# Nanobody swaps against a cyclophilin-like domain

This site poses a problem of mixed chemistry. Its strands present aromatic and aliphatic side chains among charged ones, while the adjoining loops offer little more than small residues and exposed backbone. A binder has to cover the nonpolar surface without stranding the polar groups around it.

The target was a cyclophilin-like domain-containing protein from Intestinibaculum porci, possibly just one domain of it. Structures and outcomes alike were computed, with each sequence change judged from a predicted interface and none measured.

Target sequence: MKAIIAGKEISISLYQTATAENLMRVLPTGLDFHAFAHEYRAMGRHALNVAHVPMTSKLAKNSLYYDDRLEALCLMKDDVDITPEKRTCLARLSAEDVASLDGLEQFYVYLDNDEE

Starting nanobody: QVQLVESGGGLVQAGGSLRLSCAASGFTSDLLGEHWYRQAPGKEREWVAAIRVSDGRTHYADSVKGRFTISRDNAKNTVYLQMNSLKPEDTAVYYCNVLALTPSNRIEQYWGQGTQVTVSA

In silico complex, binder last:
Amino acid sequence: MKAIIAGKEISISLYQTATAENLMRVLPTGLDFHAFAHEYRAMGRHALNVAHVPMTSKLAKNSLYYDDRLEALCLMKDDVDITPEKRTCLARLSAEDVASLDGLEQFYVYLDNDEE
Amino acid sequence: QVQLVESGGGLVQAGGSLRLSCAASGFTSDLLGEHWYRQAPGKEREWVAAIRVSDGRTHYADSVKGRFTISRDNAKNTVYLQMNSLKPEDTAVYYCNVLALTPSNRIEQYWGQGTQVTVSA
Repeated sequence: MKAIIAGKEISISLYQTATAENLMRVLPTGLDFHAFAHEYRAMGRHALNVAHVPMTSKLAKNSLYYDDRLEALCLMKDDVDITPEKRTCLARLSAEDVASLDGLEQFYVYLDNDEE
Repeated sequence: QVQLVESGGGLVQAGGSLRLSCAASGFTSDLLGEHWYRQAPGKEREWVAAIRVSDGRTHYADSVKGRFTISRDNAKNTVYLQMNSLKPEDTAVYYCNVLALTPSNRIEQYWGQGTQVTVSA
């Protein structure tokens, strides 16, 4: 999967989970990300299935999660423990790619399949 | 010095049309894309439309799809938002937003001052 932020491409290798496959099936899609204290968050346009996928409360910096309660994609800026809440990890991004977003408060992201 | 100059806002009756413009100047970095956002009183700013500079691909929020069209004049570094079939709920300050890639591989964003759009019933 690639994330396109106004023409800059960030490559994202999704894990092979049911939730990640659900995301792949709704591509291409555009999402409006907002910066929060510890994450970038975008409300999804489609609810994704989290049945039988690994769930964790200990979120890793630079990792992309799906939060089924918020119906949101969450890109972590920091390591965070959200107990008792849980999310499923979709991918890990490079520190360089996440650092390229530093200072953005709100940004649109176009998510697409890899080149055809 | 980077400048974004928005224009074209105003008062219009429901069902009417407006065309917003955002002229960008002073950029020395590669422009990546241009967006329109809007903020109604007492609400969070929301994304409206996006255009990618490299290939002209466009995207729209569901609330404006089929009514609004974003376009770009590459020669003038100007982005437009054609707003048709306007509704009172479209009343907001509309902001131009430009993303550019710095030489240090960081994305910078620039906001316009906003232009008021008021749609009367």

Numbering runs sequentially along each chain and follows no antibody scheme. In the starting model, the binder's His35, Trp47, Ala50 and His59 surrounded the target's Tyr108. Framework residues Tyr37 and Arg45 met the target's Gln106, while CDR3 reached the target's Lys8, Ser100 and Leu104. Every swap below was made in the binder, and each trial was built on and compared with the incumbent, the best design up to that point.

## Trial 1: Gly33→Ser + Arg52→Phe

Predicted binding was greatly improved, and this variant became the incumbent. In CDR2, Arg52 had rested against the target's Ile4 and Gly7. Phenylalanine kept that contact and also reached Tyr108, plausibly because a neutral ring suits this nonpolar patch. Ser33 in CDR1 only grazed the target's Ala6 and Gly7. Elsewhere, the binder's Trp111 gained a hydrogen bond to target Glu105, and its Arg57 lost a salt bridge to target Asp112. Neither swap can be credited alone.

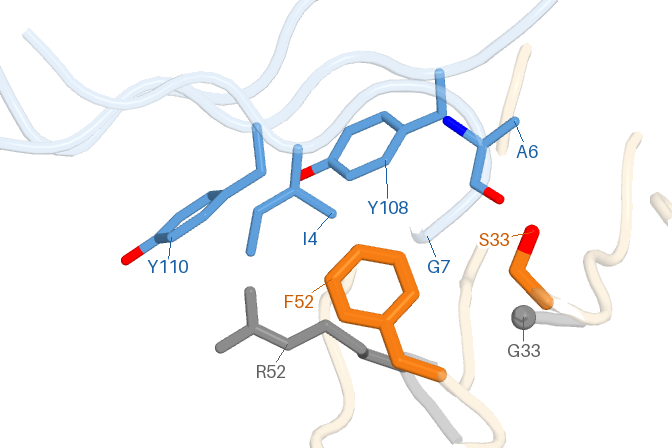
Arg52→Phe and Gly33→Ser near the target's Ile4, Ala6, Gly7 and Tyr108, with old side chains gray, new ones orange and target residues blue. Throughout, dashed lines are the polar contacts of just the one model drawn; some don't hold up in repeat predictions, and the text doesn't count them.

## Trial 2: Leu32→Met + Arg106→Pro + Gln109→Glu

Predicted affinity was much lower, and the model could not place the binder reliably. Leu32 had lain against the target's Ala6. In CDR3, Gln109 had covered the target's Leu104 and hydrogen-bonded to the backbone of Glu105 and Gln106. Glutamate keeps glutamine's shape but cannot normally donate a hydrogen bond, which may have mattered. Proline could also have distorted CDR3.

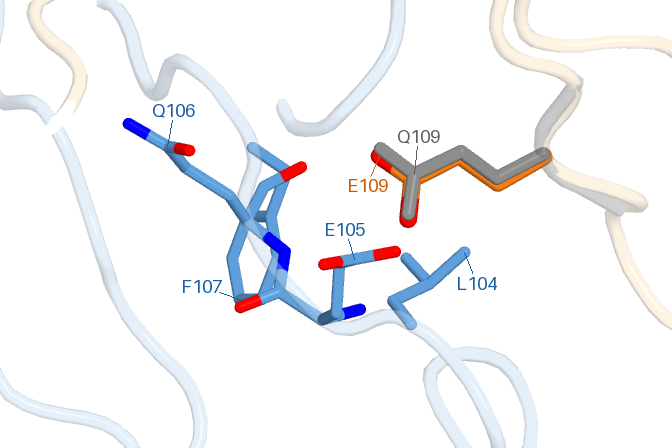
Gln109→Glu, overlaid on the incumbent's pose, beside target residues Leu104 to Phe107.

## Trial 3: Phe52→Val + Leu99→Trp + Gln109→Leu

These swaps sharply reduced predicted binding and left no dependable pose. Valine shortened the side chain that had reached the target's Ile4 and Tyr108, tryptophan added bulk where CDR3's Leu99 had met target Ala6, and leucine removed the amide at binder position 109. Any of these could have been responsible.

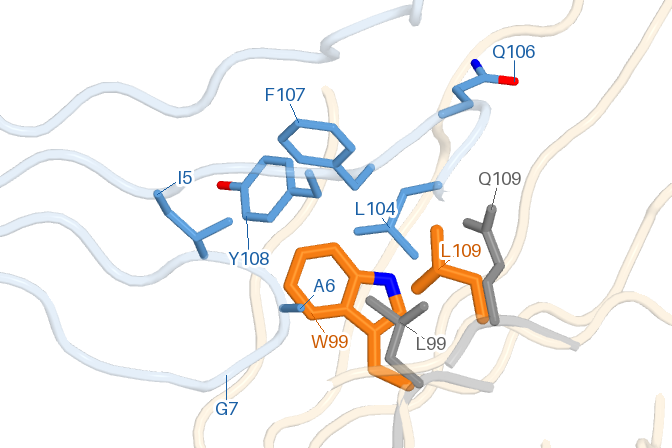
Leu99→Trp and Gln109→Leu, superimposed on the incumbent's pose, near the target's Ala6, Leu104 and Gln106.

## Trial 4: His35→Tyr + Arg106→Ser

Predicted affinity was lower. Tyr35 in CDR1 leaned on the target's Tyr108, as histidine had. Arg106 in CDR3 had only brushed the target's Ser100 and Asp102, and serine still brushed Ser100. Such small contact changes do not explain the decline.

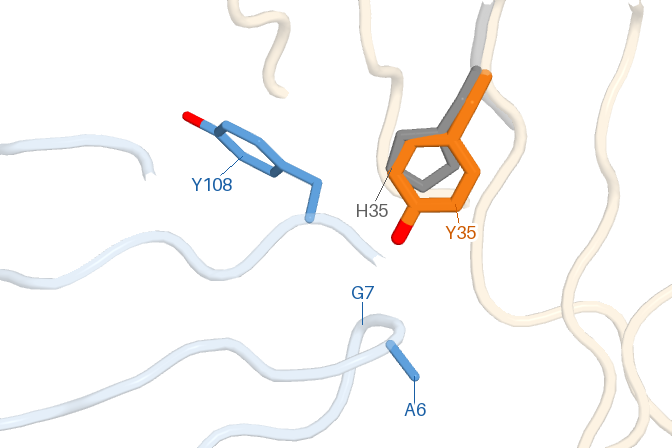
His35→Tyr beside the target's Ala6, Gly7 and Tyr108.

## Trial 5: Ile107→Phe + Gln109→Trp

Predicted binding fell steeply, and the binding mode became uncertain. Ile107 in CDR3 had fitted against the target's Ala6 and Leu104 while making a backbone-to-backbone hydrogen bond with Ser100. Two large rings may have crowded this stretch, disturbing both that bond and the backbone bonding supplied by the binder's Gln109.

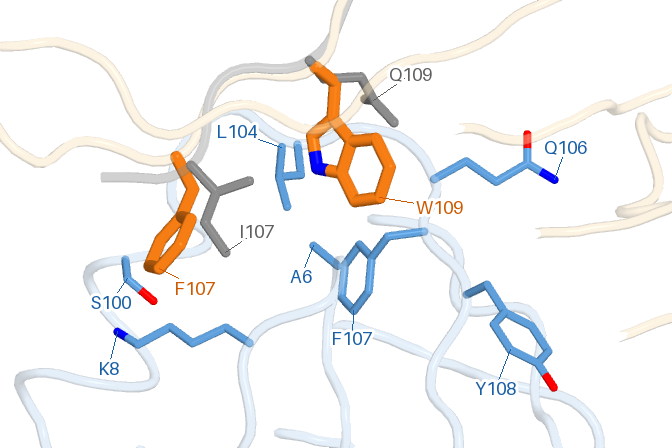
Ile107→Phe and Gln109→Trp, laid onto the incumbent's pose, near the target's Ala6, Ser100, Leu104 and Gln106.

## Trial 6: Ser33→Tyr + His35→Ile

This CDR1 pair gave much lower predicted affinity. Tyr33 spread across the target's Ala6, Gly7 and Tyr108, but Ile35 largely gave up histidine's contact with Tyr108. The binder's Leu32 and Phe52 lost contact with target Ala6 and Gly7, respectively, suggesting that the new ring displaced its neighbours. New interactions elsewhere, including a salt bridge from binder Arg57 to target Glu9, did not compensate.

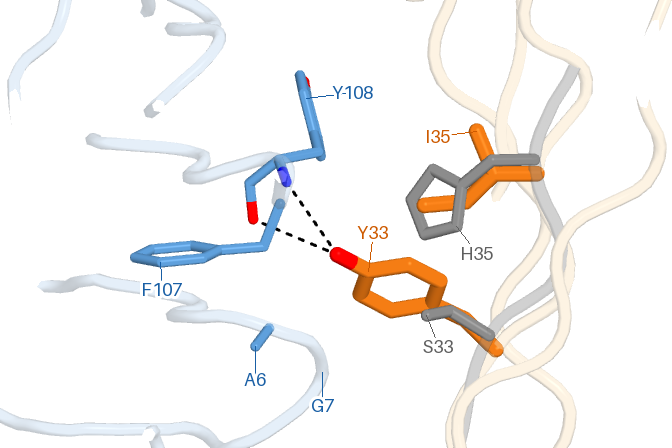
Ser33→Tyr and His35→Ile against the target's Ala6, Gly7, Phe107 and Tyr108.

## Trial 7: Ser33→Val + Phe52→Leu

Predicted binding was greatly reduced. Val33 settled on the target's Gly7, but Leu52 retained only Ile4 from the patch that phenylalanine had covered. The binder's His35 also lost target Tyr108, and its Leu32 and Ile107 lost target Ala6. Hydrophobicity alone apparently did not preserve the fit, although either swap could have shifted the neighbours.

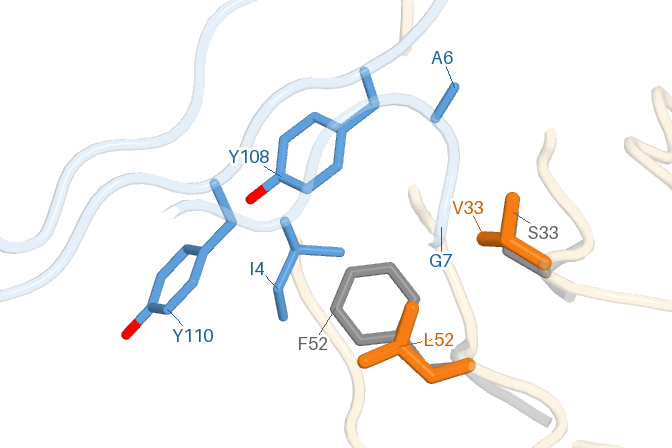
Phe52→Leu and Ser33→Val near the target's Ile4, Ala6, Gly7 and Tyr108.

## Trial 8: Phe52→Leu + Leu99→Gln

Here predicted binding was reduced. Leu52 again missed the target's Tyr108 and only skimmed Ile4 and Gly7. Gln99 kept leucine's contact with target Ala6 and added Phe107, but brought a polar amide into nonpolar surroundings. The binder's Arg45 also lost a salt bridge to target Glu105. The shortfall in packing at binder position 52 is a plausible contributor.

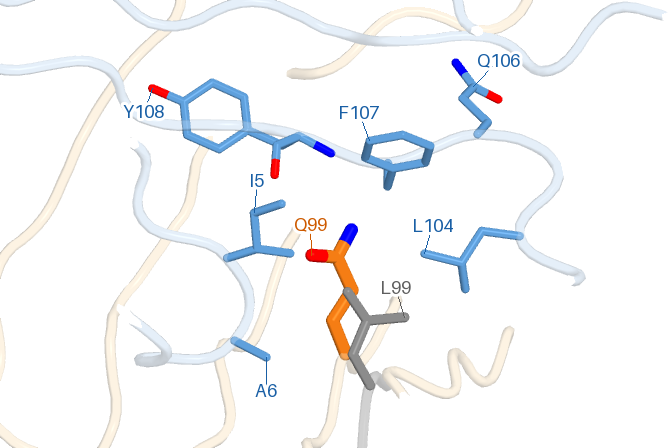
Leu99→Gln among the target's Ile5, Ala6, Leu104 and Phe107.

## Trial 9: His59→Phe + Asn105→Tyr + Gln109→Arg

Predicted affinity dropped far below the incumbent's, with no trustworthy pose. His59 in CDR2 had contacted the target's Tyr108 and Tyr110, while Asn105 in CDR3 had hydrogen-bonded to its Lys8 and Glu96. Arginine can donate hydrogen bonds, but its length and charge may fit poorly where the binder's Gln109 met the target backbone.

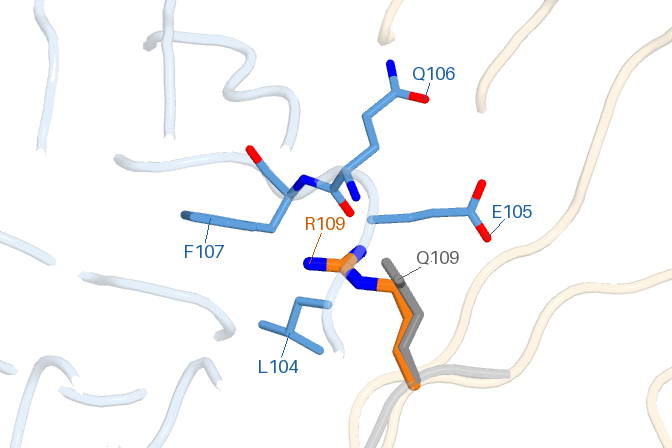
Gln109→Arg, overlaid on the incumbent's pose, alongside target residues Leu104 to Phe107.

## Trial 10: Phe52→Leu + Glu108→Tyr + Gln109→Phe

The result was a large reduction in predicted binding, and no convincing complex emerged. Glu108 in CDR3 had scarcely met the target's Leu104, so it had little direct contact to lose. The other swaps removed the binder's ring beside target Tyr108 and its amide beside target Gln106, making them likelier causes.

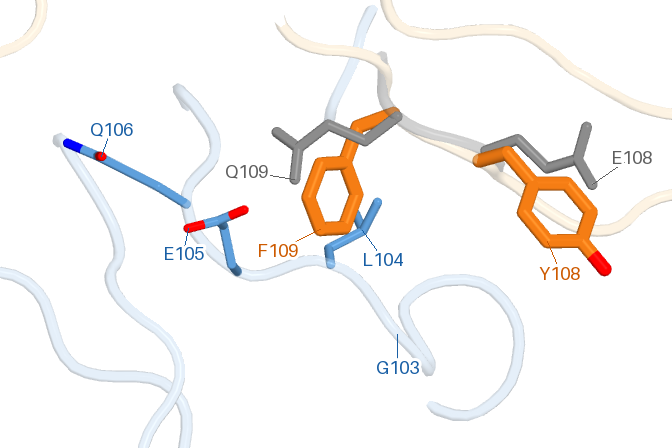
Gln109→Phe and Glu108→Tyr, superimposed on the incumbent's pose, beside target residues Gly103 to Gln106.

## Trial 11: His59→Ile + Arg106→Asn + Gln109→Leu

Predicted affinity was far lower, and the binder's placement was unresolved. Isoleucine removed the ring that had met the target's Tyr108 and Tyr110, while asparagine changed a peripheral position. Leu109 could in principle still cover the target's Leu104, but its side chain cannot hydrogen-bond to the backbone beyond.

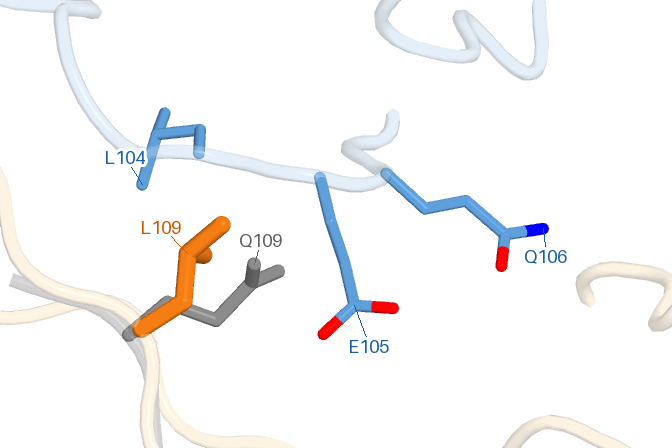
Gln109→Leu, laid onto the incumbent's pose, near the target's Leu104, Glu105 and Gln106.

## Trial 12: His35→Trp + Ala50→His

Predicted binding was severely reduced, leaving the pose in doubt. His35 had pressed against the target's Tyr108, and Ala50 in CDR2 had lightly touched it. Enlarging both probably left too little room for that tyrosine.

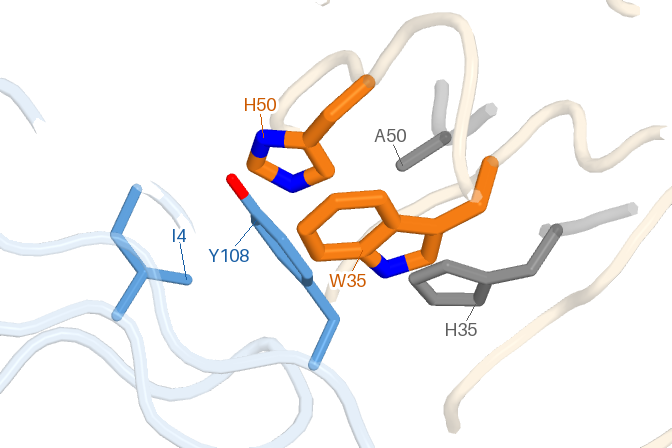
His35→Trp and Ala50→His near the target's Ile4 and Tyr108.

## Trial 13: His59→Ile + Gln109→Tyr

Much lower predicted affinity followed, again without a reliable pose. Tyrosine has a hydrogen-bonding hydroxyl, but holds it on a long, rigid side chain that seems unlikely to reproduce glutamine's approach to the target backbone. Losing the binder's His59 ring beside target Tyr108 and Tyr110 may have contributed too.

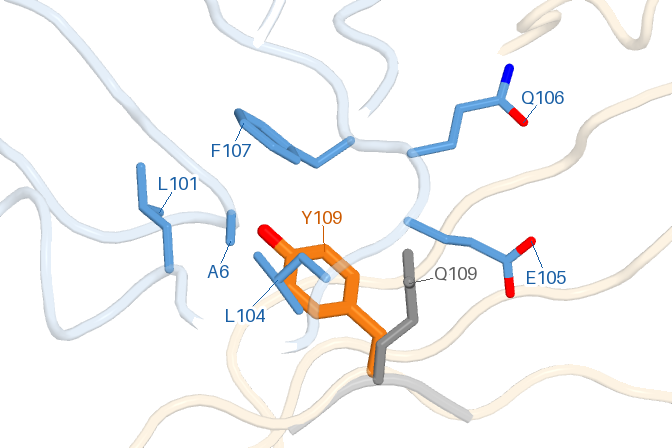
Gln109→Tyr, overlaid on the incumbent's pose, near the target's Leu104, Glu105, Gln106 and Phe107.

## Trial 14: Ser29→Phe + Arg106→Lys

Predicted binding was essentially unchanged, so the incumbent stayed. Neither serine nor phenylalanine at CDR1 position 29 made a lasting contact. Lys106 kept arginine's charge and its glancing approach to the target's Ser100 and Asp102, consistent with a tolerant edge position.

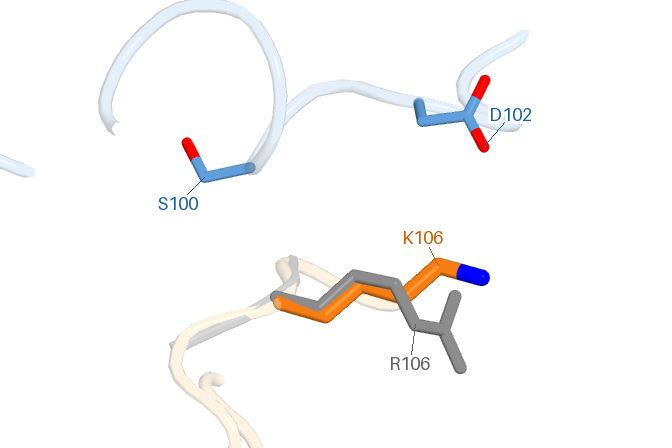
Arg106→Lys near the target's Ser100 and Asp102.

## Trial 15: Leu31→Met + Leu32→Arg + Arg106→Ile

Predicted affinity was higher, and all three swaps were carried forward. In CDR1, Met31 reached the target's Gly7, where leucine had made no stable contact. Arg32 traded leucine's packing on target Ala6 for a hydrogen bond between their backbones. Ile106 remained peripheral, near the target's Ala99 and Ser100.

The binder's Tyr37 gained a hydrogen bond to target Asp32, while its Trp47 lost one to that residue's backbone. Binder Leu99 reached target Ile5, and polar links to target Glu105 disappeared. The benefit may reflect a resettling of the whole interface.

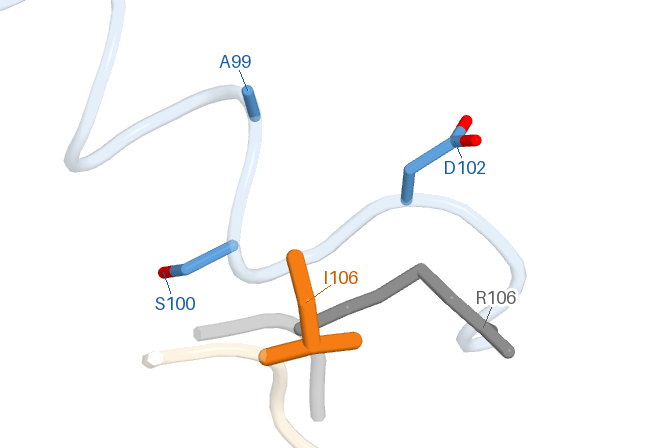
Arg106→Ile beside the target's Ala99, Ser100 and Asp102.

## Trial 16: Met31→Val + Asn105→Glu

Predicted binding was reduced. The shorter Val31 lost methionine's contact with the target's Gly7. Glu105 in CDR3 formed a salt bridge with target Lys8, replacing asparagine's hydrogen bonds to Lys8 and Glu96, and its charge may have been unwelcome near that target glutamate. The hydrogen bonds newly made by the binder's Arg32 and Tyr37 also vanished.

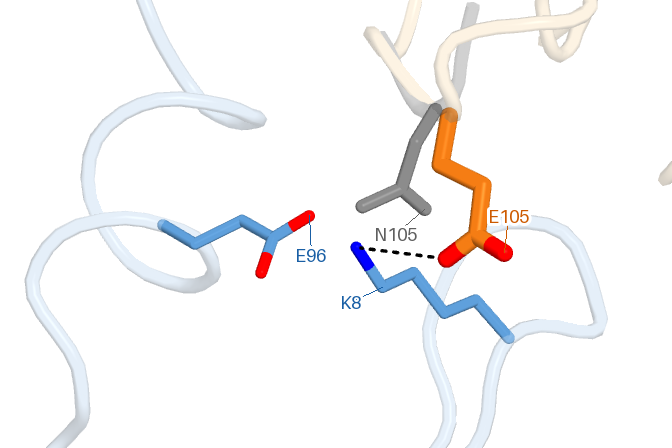
Asn105→Glu near the target's Lys8 and Glu96.

## Trial 17: Ser33→Arg + Leu101→Tyr + Glu108→Val

These swaps left predicted affinity much lower and the binder without a settled position. Ser33 had sat lightly beside the target's Ala6, Leu101 in CDR3 against target Lys8, and Glu108 at the fringe of target Leu104. Arginine and tyrosine may have crowded the target's short loop from both sides, though no new contacts were available to check this.

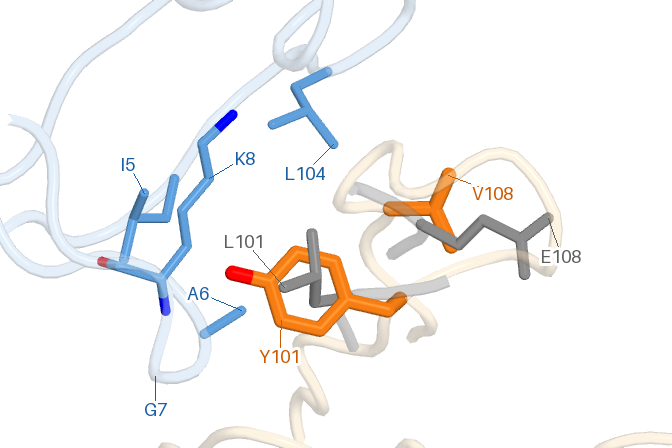
Leu101→Tyr and Glu108→Val, superimposed on the incumbent's pose, near the target's Ala6, Lys8 and Leu104.

## Trial 18: Met31→Lys + Arg57→Lys

Predicted binding was improved, making this the new incumbent. Lys31 only grazed the target's Ala6 and Gly7, and Lys57 in CDR2 gave up arginine's faint contact with target Ile4 and Tyr110. Meanwhile, the binder's Phe52 gained target Ala6 and its Ile107 gained target Lys8, although its Arg32 lost the backbone hydrogen bond. The lysines' own contacts do not explain the gain, so their effect may have been indirect.

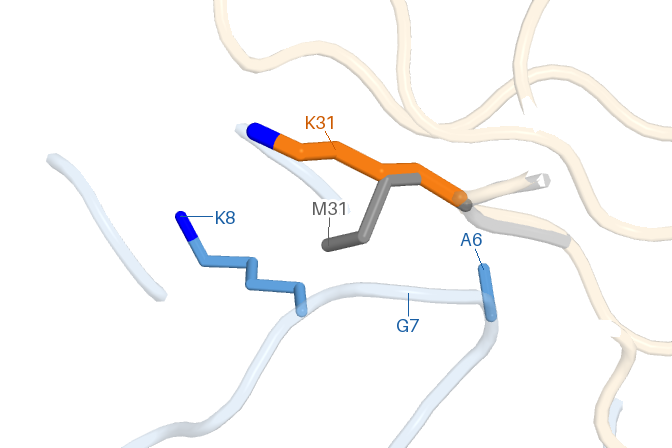
Met31→Lys beside the target's Ala6, Gly7 and Lys8.

## Trial 19: Arg32→Lys + Phe52→Arg

Predicted affinity fell sharply, and no credible pose remained. The first swap conserved charge at a position only lightly touching the target's Ala6 and Gly7. The second restored the starting arginine, removing the ring that covered the target's Ile4, Ala6 and Tyr108. That reversal is the likelier cause, although it was not isolated.

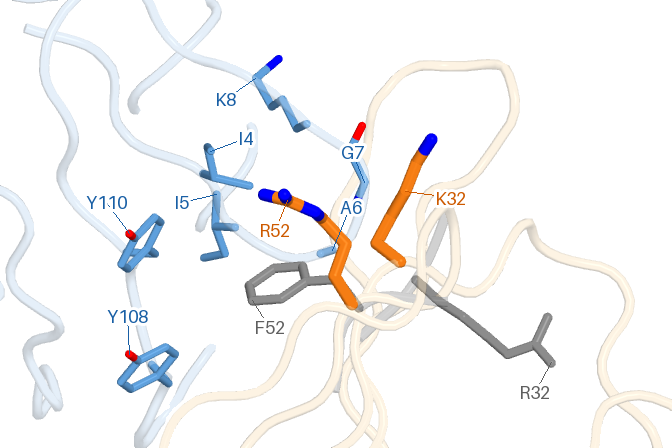
Phe52→Arg and Arg32→Lys, laid onto the incumbent's pose, near the target's Ile4, Ala6, Gly7 and Tyr108.

## The resulting design

The best design overall came from trial 18. It differed from the start by Leu31→Lys + Leu32→Arg + Gly33→Ser + Arg52→Phe + Arg57→Lys + Arg106→Ile. Its predicted binding was greatly improved, and its interface was modelled with confidence.

Final sequence: QVQLVESGGGLVQAGGSLRLSCAASGFTSDKRSEHWYRQAPGKEREWVAAIFVSDGKTHYADSVKGRFTISRDNAKNTVYLQMNSLKPEDTAVYYCNVLALTPSNIIEQYWGQGTQVTVSA

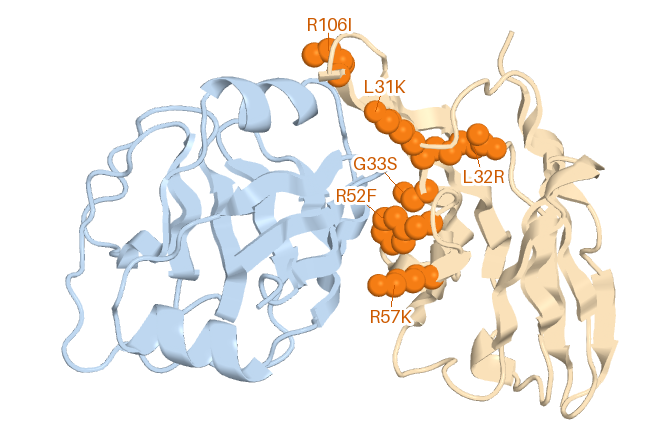
The whole final complex, with the target pale blue, the binder pale orange and side chains that differ from the start shown as orange spheres.

## What this target wants from a binder

The predictions favor a close-fitting enclosure for the target's Tyr108, built from the binder's His35, Trp47, Ala50, Phe52 and His59. Position 52 appears to need a neutral aromatic side chain that also reaches target Ile4, since every variant with valine, leucine or arginine there fared worse. Small residues were favored at binder positions 33 and 50, and histidine at 35 and 59.

In CDR3, the predictions favor aliphatic side chains at 99, 101 and 107, against the target's Ile5, Ala6, Lys8 and Leu104. They also favor neutral amides, with binder Asn105 bonding to target Lys8 and binder Gln109 to the backbone of target Gln106. Every variant that replaced Gln109 lost a reliable pose, though each carried other swaps. The binder's framework residues Tyr37, Arg45 and Asp62, never varied, supplied polar contacts to the target's Asp32, Gln106 and Arg45, respectively.

Binder positions 29, 31, 32, 57 and 106 look more open to change. The predictions argue against adding bulk around target Tyr108, removing the amide at binder position 109, or counting on a new salt bridge to offset lost packing. Because swaps always came in groups, these preferences remain inferences about individual positions.